Biochemist: The target is an HPt domain-containing protein from Bacteroidota: MNYNLSYLREISGGDELFVKNIVTEFVTNAPRFLDQINVATAKADWSLVRSLVHQFAPQLDFIGMNETRFLADQLEDLSKNTPDQDLASELAARIFADCKLVIENLKSDFQI

The starting binder is an antibody Fv: VH: EVQLVESGGGLIQPGGSLRLSCAASGLTLSSYDMHWVRQAPGKGLEWVSVLYRSGSTYYADSVKGRFTISRNNSKNTLYLQMNSLRAEDTAIYYCARGLKAIILSWGQGTLVTVSS VL: DIQMTQSPSSVSASVGDRVTITCRASQGFLSYLAWYQQKPGKAPQLLIYANPYRASGVPPRFSGSGSGTDFTLTITSLQPEDFASYYCQQEDDSDKYTFGGGTKVEIK

Here is the predicted structure of the unmutated complex.
Amino acid sequence: MNYNLSYLREISGGDELFVKNIVTEFVTNAPRFLDQINVATAKADWSLVRSLVHQFAPQLDFIGMNETRFLADQLEDLSKNTPDQDLASELAARIFADCKLVIENLKSDFQI
Amino acid sequence: EVQLVESGGGLIQPGGSLRLSCAASGLTLSSYDMHWVRQAPGKGLEWVSVLYRSGSTYYADSVKGRFTISRNNSKNTLYLQMNSLRAEDTAIYYCARGLKAIILSWGQGTLVTVSS
Amino acid sequence: DIQMTQSPSSVSASVGDRVTITCRASQGFLSYLAWYQQKPGKAPQLLIYANPYRASGVPPRFSGSGSGTDFTLTITSLQPEDFASYYCQQEDDSDKYTFGGGTKVEIK
């Protein structure tokens, strides 16, 4: 399980309705971000990859997906500097796989 | 109890150097993105620098090349090395912790005064 | 770099008034805008962590709105404890953080 809600619970003072709302936003929005990142990567649209990954990263932090946040930082850095299509696709696929598993677990744990 | 306590402020002449420290308690500093934010007397907030958990660092243009953010994980302490200080660097310097894009909580600040 | 222009710089209002504070970015692409409250002599505190979402414990009379380059913090019924300075803050694609100039809310 690659998520940790202790950051979110700390900033919310243990407000579980607040936590559930943030979790629900992630479950709803992450698939669209992941799809857009994959499409942009396949098109070698590196400025769009950079922008999408940058916008997505805070959501990974709220859910406490620290390892996946690290992958997102790597993909963003790759997009800024010397893009490598094969490596970028691999990073995007790993981010997608991590998020898919976390979304399934969050849906189950929060009955969404 | 989570606390961020800044120290090392003081009076320094222009061109001098000063090192600020931020001791963290009740949290593991390396689990957060760490910031320095300053506020000149009677003025607004000005972001200075971030040290991401990954080790990556970024700086405001006004301090880039002069200031260096760093941490010592074993001491749970954040630092700001300030070189080539100028009068406009006079401010209260806040240590702060965050997540990506978001500053969550702040210390109480330490005053740096740069004057002849 | 993105400049954040915050207005008004100060406002005098009575308890119960509606107060509106605006924050304008010099260019778009902000996905997350935060608002902070700073009471006199104190460190800032997080108010809106990712527009429009309130931080925990923040009363519903505070609301964030807007998108793109134009953002608004609204206090729908000003209370005595709301006397403070308010700052917007963004983070851009270059990993730089920028605050607005601040708005001081004073009780009339």

What does the site look like?

Structural biologist: These structures and their effects on binding are computed estimates, untested by experiment. H: and L: mark the antibody's heavy and light chains, each numbered sequentially; unprefixed residues are the target's.

The site is mostly helical. Tyr7, Ile11, Phe18, Pro58 and Phe62 offer hydrophobic surface to CDR-H3 and nearby aromatics. H:Asp33 pairs with Arg69, H:Arg53 with Asp61, and H:Arg97 with Glu10, while CDR-L3 reaches Arg50, His54 and Lys80.

Biochemist: The first round combines H:Asp33→Glu in CDR-H1 with L:Asp93→Arg in CDR-L3. What happens?

Structural biologist: Predicted affinity decreases sharply, and no reliable binding mode emerges. Lengthening H:Asp33 may disturb its salt bridge with Arg69. Alternatively, Arg50, which hydrogen-bonds to the L:Asp93 backbone, may repel the incoming arginine.

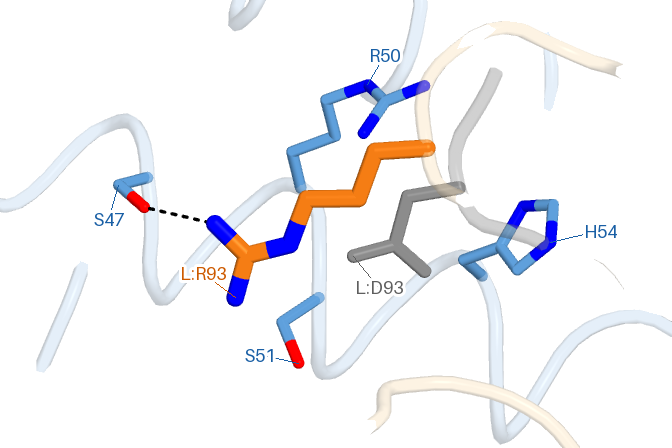
L:Asp93→Arg near Arg50 and His54, with the old side chain gray, the new one orange and target residues blue. Here and below, any dashes link polar atoms that lie close in one sampled model; the text counts only contacts that most of the models share.

Biochemist: What about H:Arg53→Thr in CDR-H2?

Structural biologist: That is expected to hurt. Arginine sits near the like-charged Arg69, but forms a salt bridge with Asp61 and a hydrogen bond to Asn66. The short, neutral threonine makes no lasting contact.

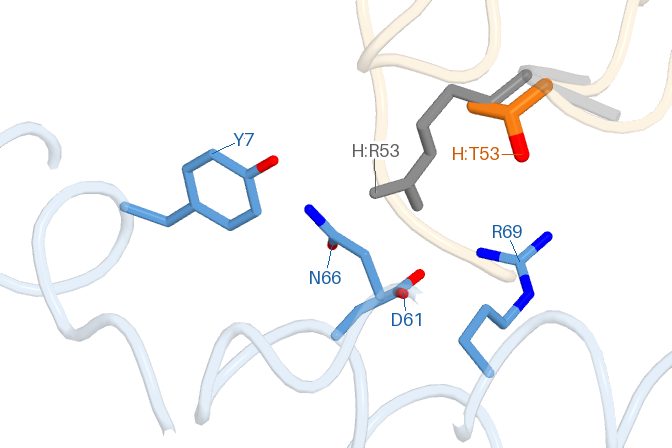
H:Arg53→Thr with Asp61, Asn66 and Arg69.

Biochemist: And L:Asp93→Leu?

Structural biologist: Predicted affinity increases. Leucine keeps the backbone hydrogen bond to Arg50 and adds packing against Arg50 and His54, whose carbon-rich portions can accommodate a nonpolar neighbor. This becomes the parent, the design that further substitutions build on and are compared with.

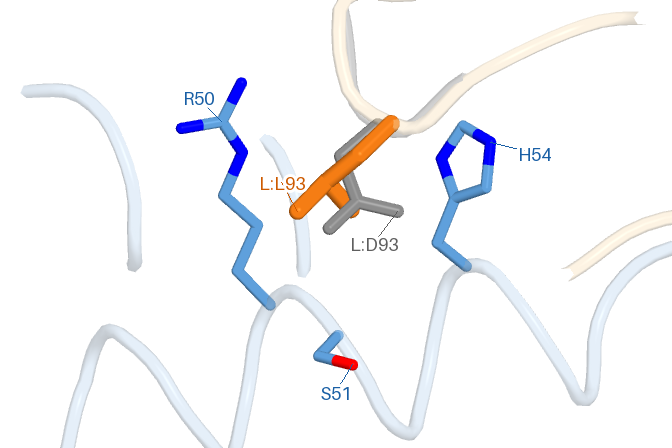
L:Asp93→Leu beside Arg50, Ser51 and His54.

Biochemist: Next come H:Lys100→Arg in CDR-H3, L:Asn51→Thr in CDR-L2 and L:Asp95→His in CDR-L3.

Structural biologist: Together they are expected to help, and all three carry forward. Like lysine, H:Arg100 lies against Ala57, Pro58 and Arg69, with its backbone hydrogen-bonded to Asp61. Its broad guanidinium group adds a hydrogen bond to His54 and salt bridges with Asp73 and Glu76.

L:His95 gives up a salt bridge with Lys80, but removes a negative charge near Glu76 and hydrogen-bonds to Asp77. H:Tyr58 also bonds to Asp77 now, while H:Ser54 leaves Asp73. Neither residue at L:51 engages the target. The arginine is a plausible contributor, though its share is not isolated.

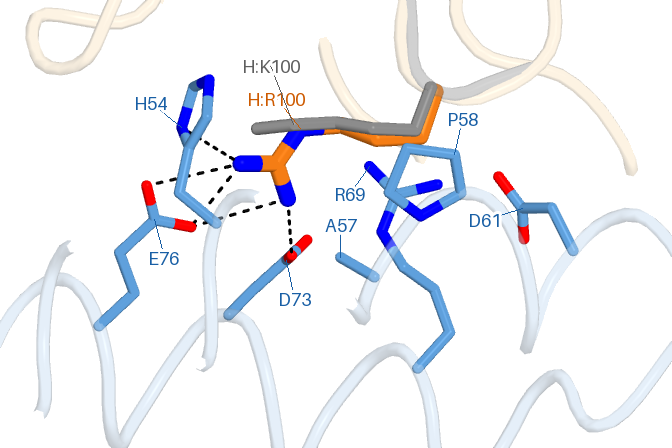
H:Lys100→Arg among His54, Asp61, Arg69, Asp73 and Glu76.

Biochemist: How does H:Arg100→Asp fare?

Structural biologist: It is expected to hurt badly, leaving the placement of the antibody uncertain. Aspartate probably cannot reproduce arginine's reach, and it brings negative charge toward Asp61, Asp73 and Glu76.

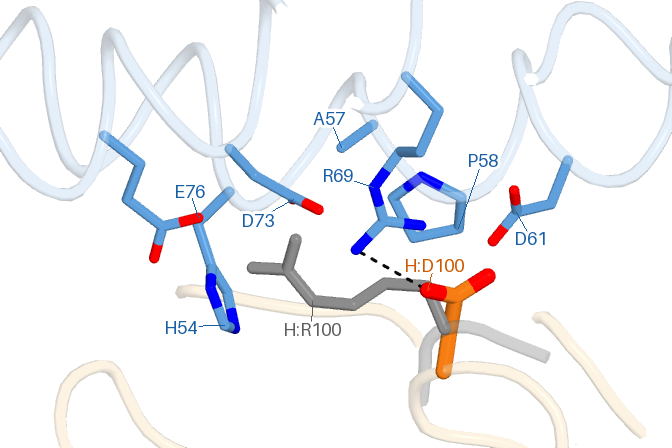
H:Arg100→Asp with Asp61, Arg69, Asp73 and Glu76.

Biochemist: Then H:Arg100→Tyr with L:Leu93→Gln?

Structural biologist: Predicted affinity decreases steeply, with no trustworthy pose. Tyrosine cannot make arginine's salt bridges, and polar glutamine may pack less well than leucine against Arg50 and His54. This round cannot separate the effects.

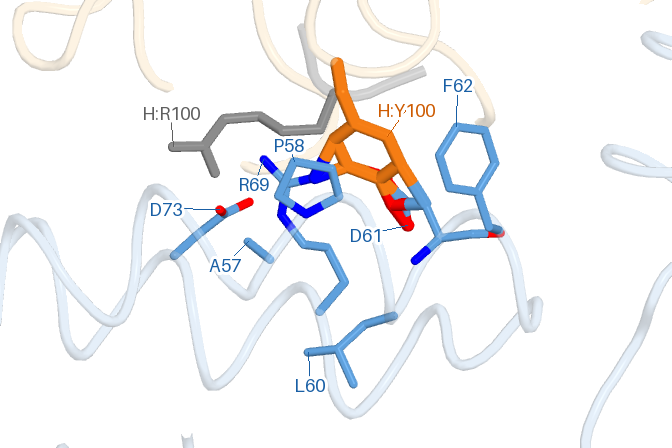
H:Arg100→Tyr near Pro58, Asp61, Arg69 and Asp73.

Biochemist: What of H:Arg100→Trp, L:Tyr49→Val and L:Ala50→Pro?

Structural biologist: The combination is expected to hurt greatly, and the complex is again poorly defined. Besides H:Arg100's charge, it removes the framework ring of L:Tyr49, which covers Ile11, Phe18 and Phe62 in the parent. L:Ala50 rests on Phe62, and proline there could distort CDR-L2. Any of these might be responsible.

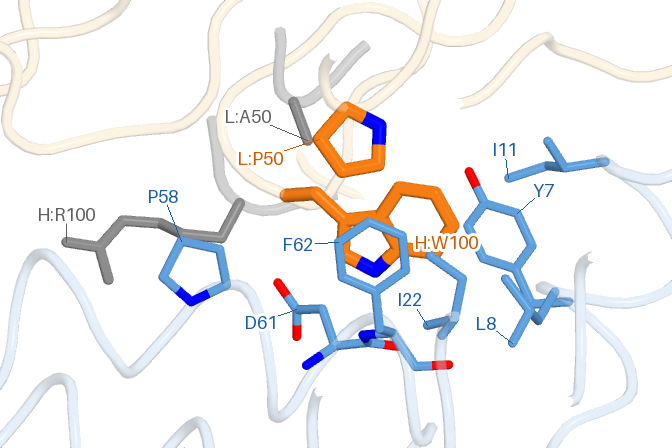
H:Arg100→Trp and L:Ala50→Pro with Ile11, Pro58, Asp61 and Phe62.

Biochemist: Suppose we take H:Arg53→Ser, L:Leu93→His and L:Ser94→Asp.

Structural biologist: Predicted affinity decreases by a wide margin, without a dependable pose. Serine presumably forfeits the Asp61 salt bridge, as threonine does, and histidine may not replace leucine's packing. L:Ser94 only grazes Arg50, and what aspartate does there cannot be judged from this variant.

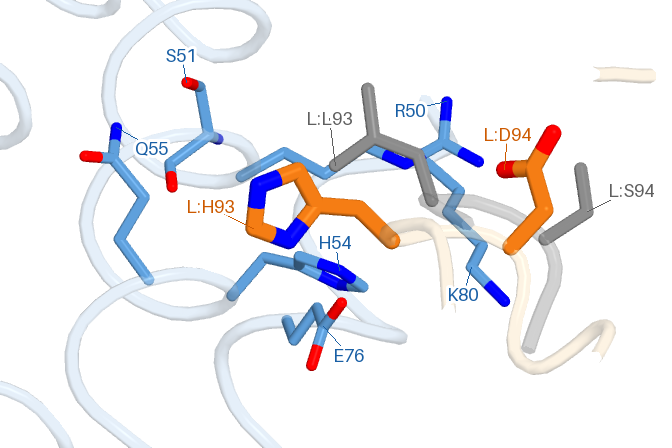
L:Leu93→His and L:Ser94→Asp laid onto the parent's pose, near Arg50, His54 and Lys80.

Biochemist: And H:Tyr52→Asn, L:Ser56→Thr and L:Ser94→Gln?

Structural biologist: Predicted affinity is about the same, so the parent stays. Either residue at H:52 just brushes Arg69 and Asp73, and L:94 swaps a faint contact with Arg50 for one with Lys80. L:Ser56 has a main-chain hydrogen bond with Ile11; threonine bonds to the backbones of Ile11 and Gly13 and nestles against Gly13. H:Arg53 also picks up a hydrogen bond to Tyr7, yet these additions bring no evident net benefit.

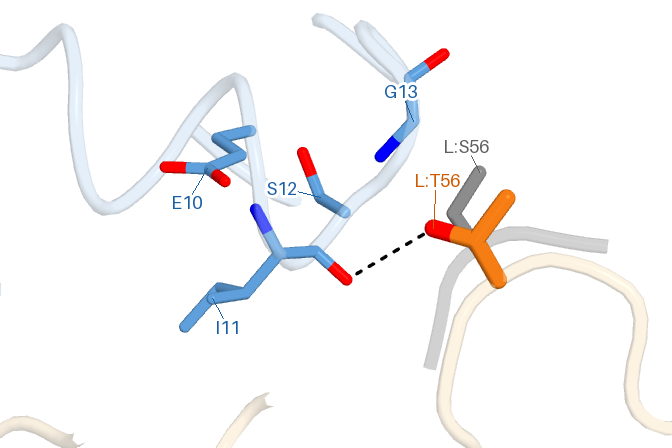
L:Ser56→Thr alongside Ile11, Ser12 and Gly13.

Biochemist: What do H:Arg53→Asp and L:Tyr53→Glu do?

Structural biologist: They are expected to hurt, and the antibody docks differently. H:Asp53 lacks the Asp61 salt bridge, contacting Asn4, Gly64 and Asn66 in the new pose. In CDR-L2, glutamate loses tyrosine's packing on Phe18 and Ile22 and its hydrogen bond to Glu25. Both substitutions bring acids toward acidic target residues, which may explain the shift.

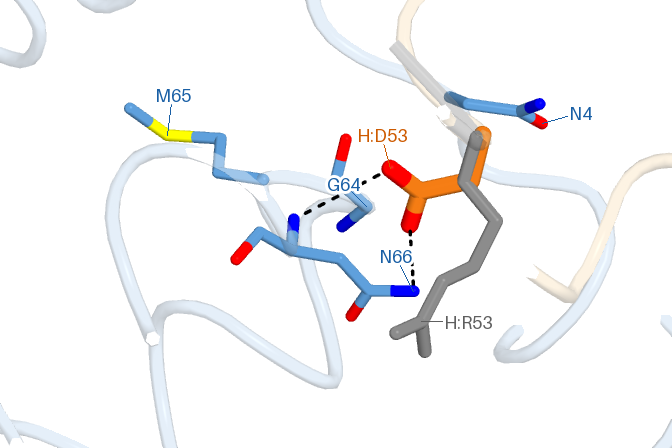
H:Arg53→Asp near Asn4, Gly64 and Asn66, with the parent laid onto the variant's pose.

Biochemist: What about H:Arg100→Tyr alone?

Structural biologist: Predicted affinity decreases sharply, with no convincing pose, so this substitution is damaging even with L:Leu93 intact. A rigid, neutral ring seems a poor replacement for a flexible cation reaching Asp73 and Glu76.

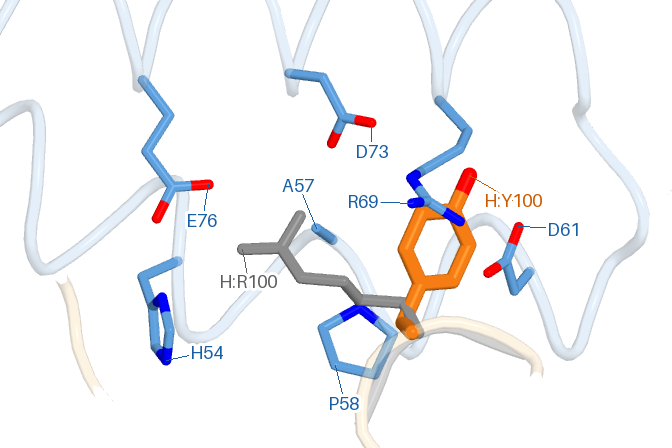
H:Arg100→Tyr laid onto the parent's pose, among His54, Arg69, Asp73 and Glu76.

Biochemist: Now H:Ser31→Pro in CDR-H1 with L:Tyr49→Asp.

Structural biologist: The pair is expected to hurt substantially. Proline loses the backbone hydrogen bond to Tyr7. L:Asp49 only skims Ile11 and Phe62 and no longer reaches Phe18. H:Leu104 also comes off Ile11, although H:Arg53 gains packing on Arg69. Replacing an aromatic cover with a small charged group is probably costly, but proline may share the blame.

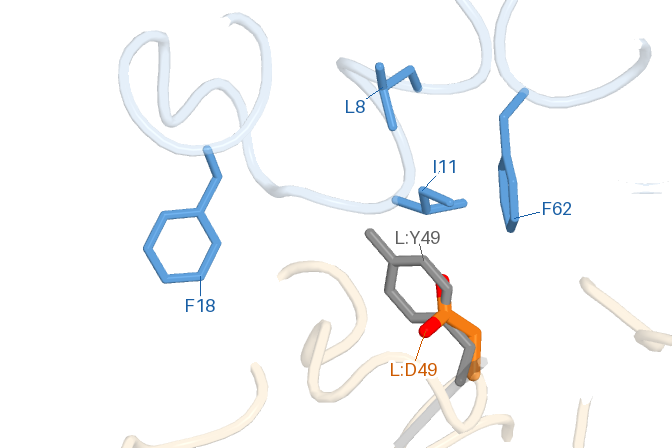
L:Tyr49→Asp facing Ile11, Phe18 and Phe62.

Biochemist: And H:Tyr58→Phe in CDR-H2?

Structural biologist: It is expected to make little difference, and the parent is kept. Removing the hydroxyl eliminates the hydrogen bond to Asp77, leaving a ring in light contact with Lys80. That bond appears dispensable.

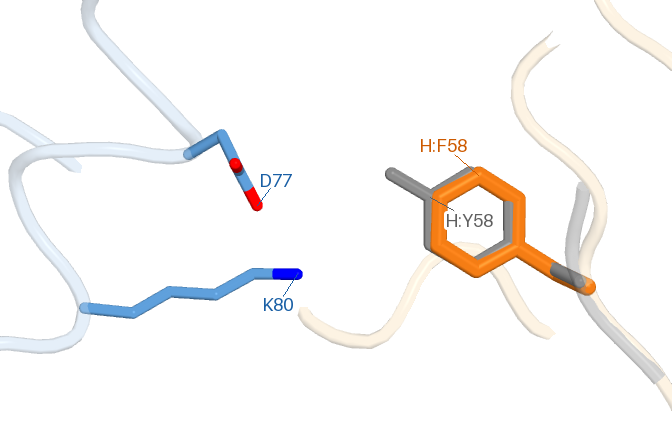
H:Tyr58→Phe beside Asp77 and Lys80.

Biochemist: What happens with H:Arg100→Lys and L:Leu93→Ser?

Structural biologist: Predicted affinity decreases. Lysine keeps the packing and the backbone bond to Asp61, but loses the links to His54, Asp73 and Glu76, so positive charge alone does not secure them. Serine gives up leucine's grip on Arg50 and scarcely meets His54 and Glu76. Both losses may count.

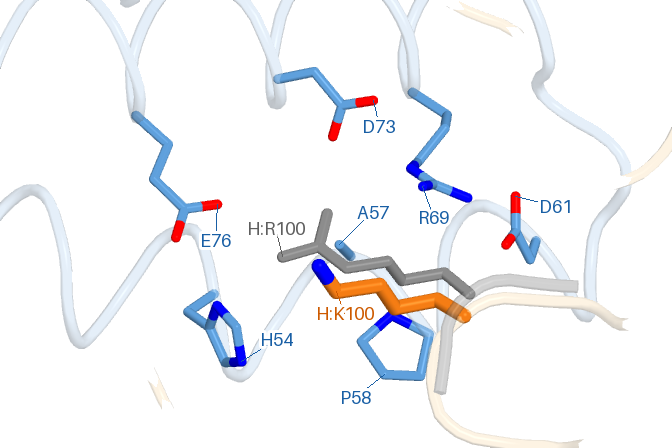
H:Arg100→Lys with His54, Asp61, Asp73 and Glu76.

Biochemist: How about H:Arg53→Gly, H:Leu99→Gly and H:Arg100→His?

Structural biologist: These are expected to hurt. H:Gly53 loses Asp61 and Asn66, and H:Gly99 trades packing on Tyr7 and Asp61 for a backbone hydrogen bond to Tyr7. H:His100 retains arginine's packing and hydrogen-bonds to Arg69, but misses His54, Asp73 and Glu76. H:Ser31 also releases Tyr7. New contacts from H:Ser54 to Asp73 and H:Arg97 to Tyr7 apparently cannot compensate.

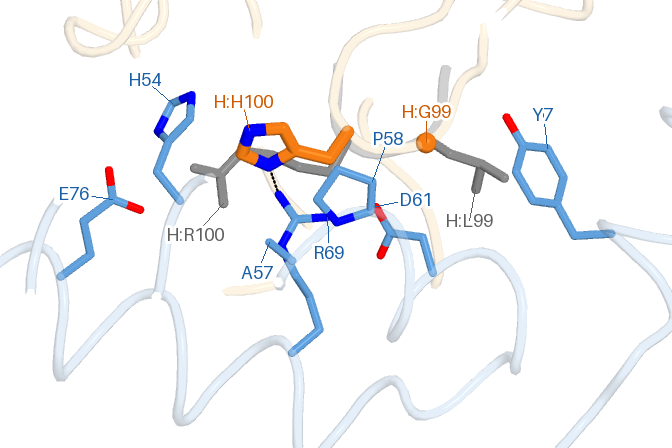
H:Arg100→His and H:Leu99→Gly near Tyr7, Pro58, Asp61 and Arg69.

Biochemist: And L:Leu93→Asp with L:Ser94→Asp?

Structural biologist: Predicted affinity increases, and both are kept. L:Asp93 exchanges leucine's packing and backbone bond for a salt bridge with Arg50, while L:Asp94 forms one with Lys80. H:Arg53 gains a hydrogen bond to Tyr7, although L:Glu91 now lies near the like-charged Glu76.

The starting design also has L:Asp93, but without that salt bridge. Its value therefore seems to depend on its neighbors, perhaps including the move of an acid from L:95 to L:94.

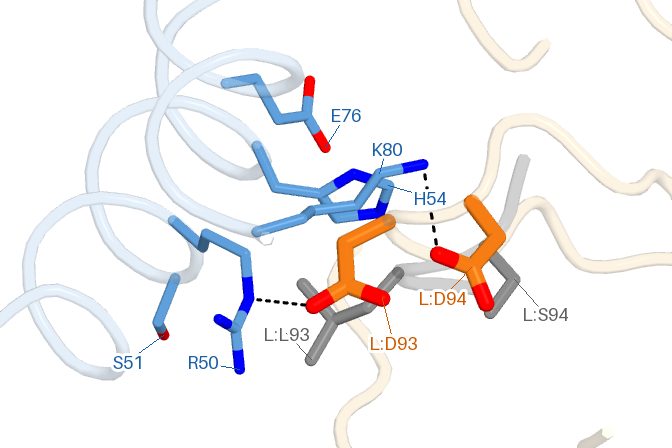
L:Leu93→Asp and L:Ser94→Asp with Arg50, His54, Glu76 and Lys80.

Biochemist: Which design comes out best?

Structural biologist: This last one, with a confidently modeled interface and predicted affinity far above the start. Its net substitutions are H:Lys100→Arg, L:Asn51→Thr, L:Ser94→Asp and L:Asp95→His. Its sequence is: VH: EVQLVESGGGLIQPGGSLRLSCAASGLTLSSYDMHWVRQAPGKGLEWVSVLYRSGSTYYADSVKGRFTISRNNSKNTLYLQMNSLRAEDTAIYYCARGLRAIILSWGQGTLVTVSS VL: DIQMTQSPSSVSASVGDRVTITCRASQGFLSYLAWYQQKPGKAPQLLIYATPYRASGVPPRFSGSGSGTDFTLTITSLQPEDFASYYCQQEDDDHKYTFGGGTKVEIK

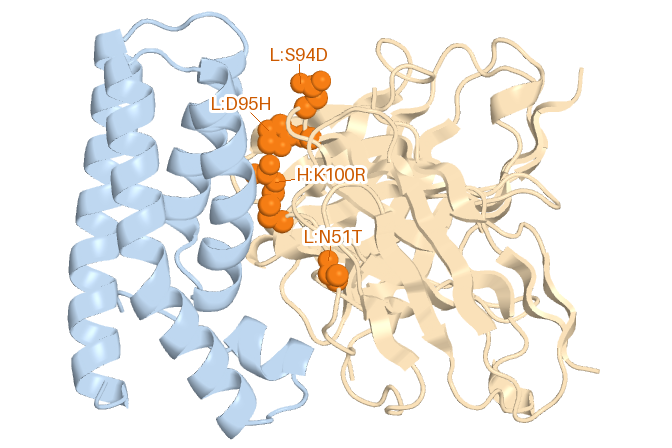
The final complex, with the target pale blue, the binder pale orange and side chains that differ from the start as orange spheres.

Biochemist: So what does this target want from a binder?

Structural biologist: The predictions favor arginine at H:100, reaching His54, Asp73 and Glu76, and at H:53, pairing with Asp61. In CDR-L3 they favor aspartates together at L:93 and L:94, facing Arg50 and Lys80, alongside L:His95 at Asp77; leucine packing is an alternative at L:93. They also support keeping tyrosines at L:49 and L:53 and leucine at H:99 over the hydrophobic surface, though these change only in combinations. H:52, H:58 and L:56 look more tolerant.

They argue against aspartate or large aromatics at H:100, short side chains at H:53, and probably acids in place of those light-chain tyrosines.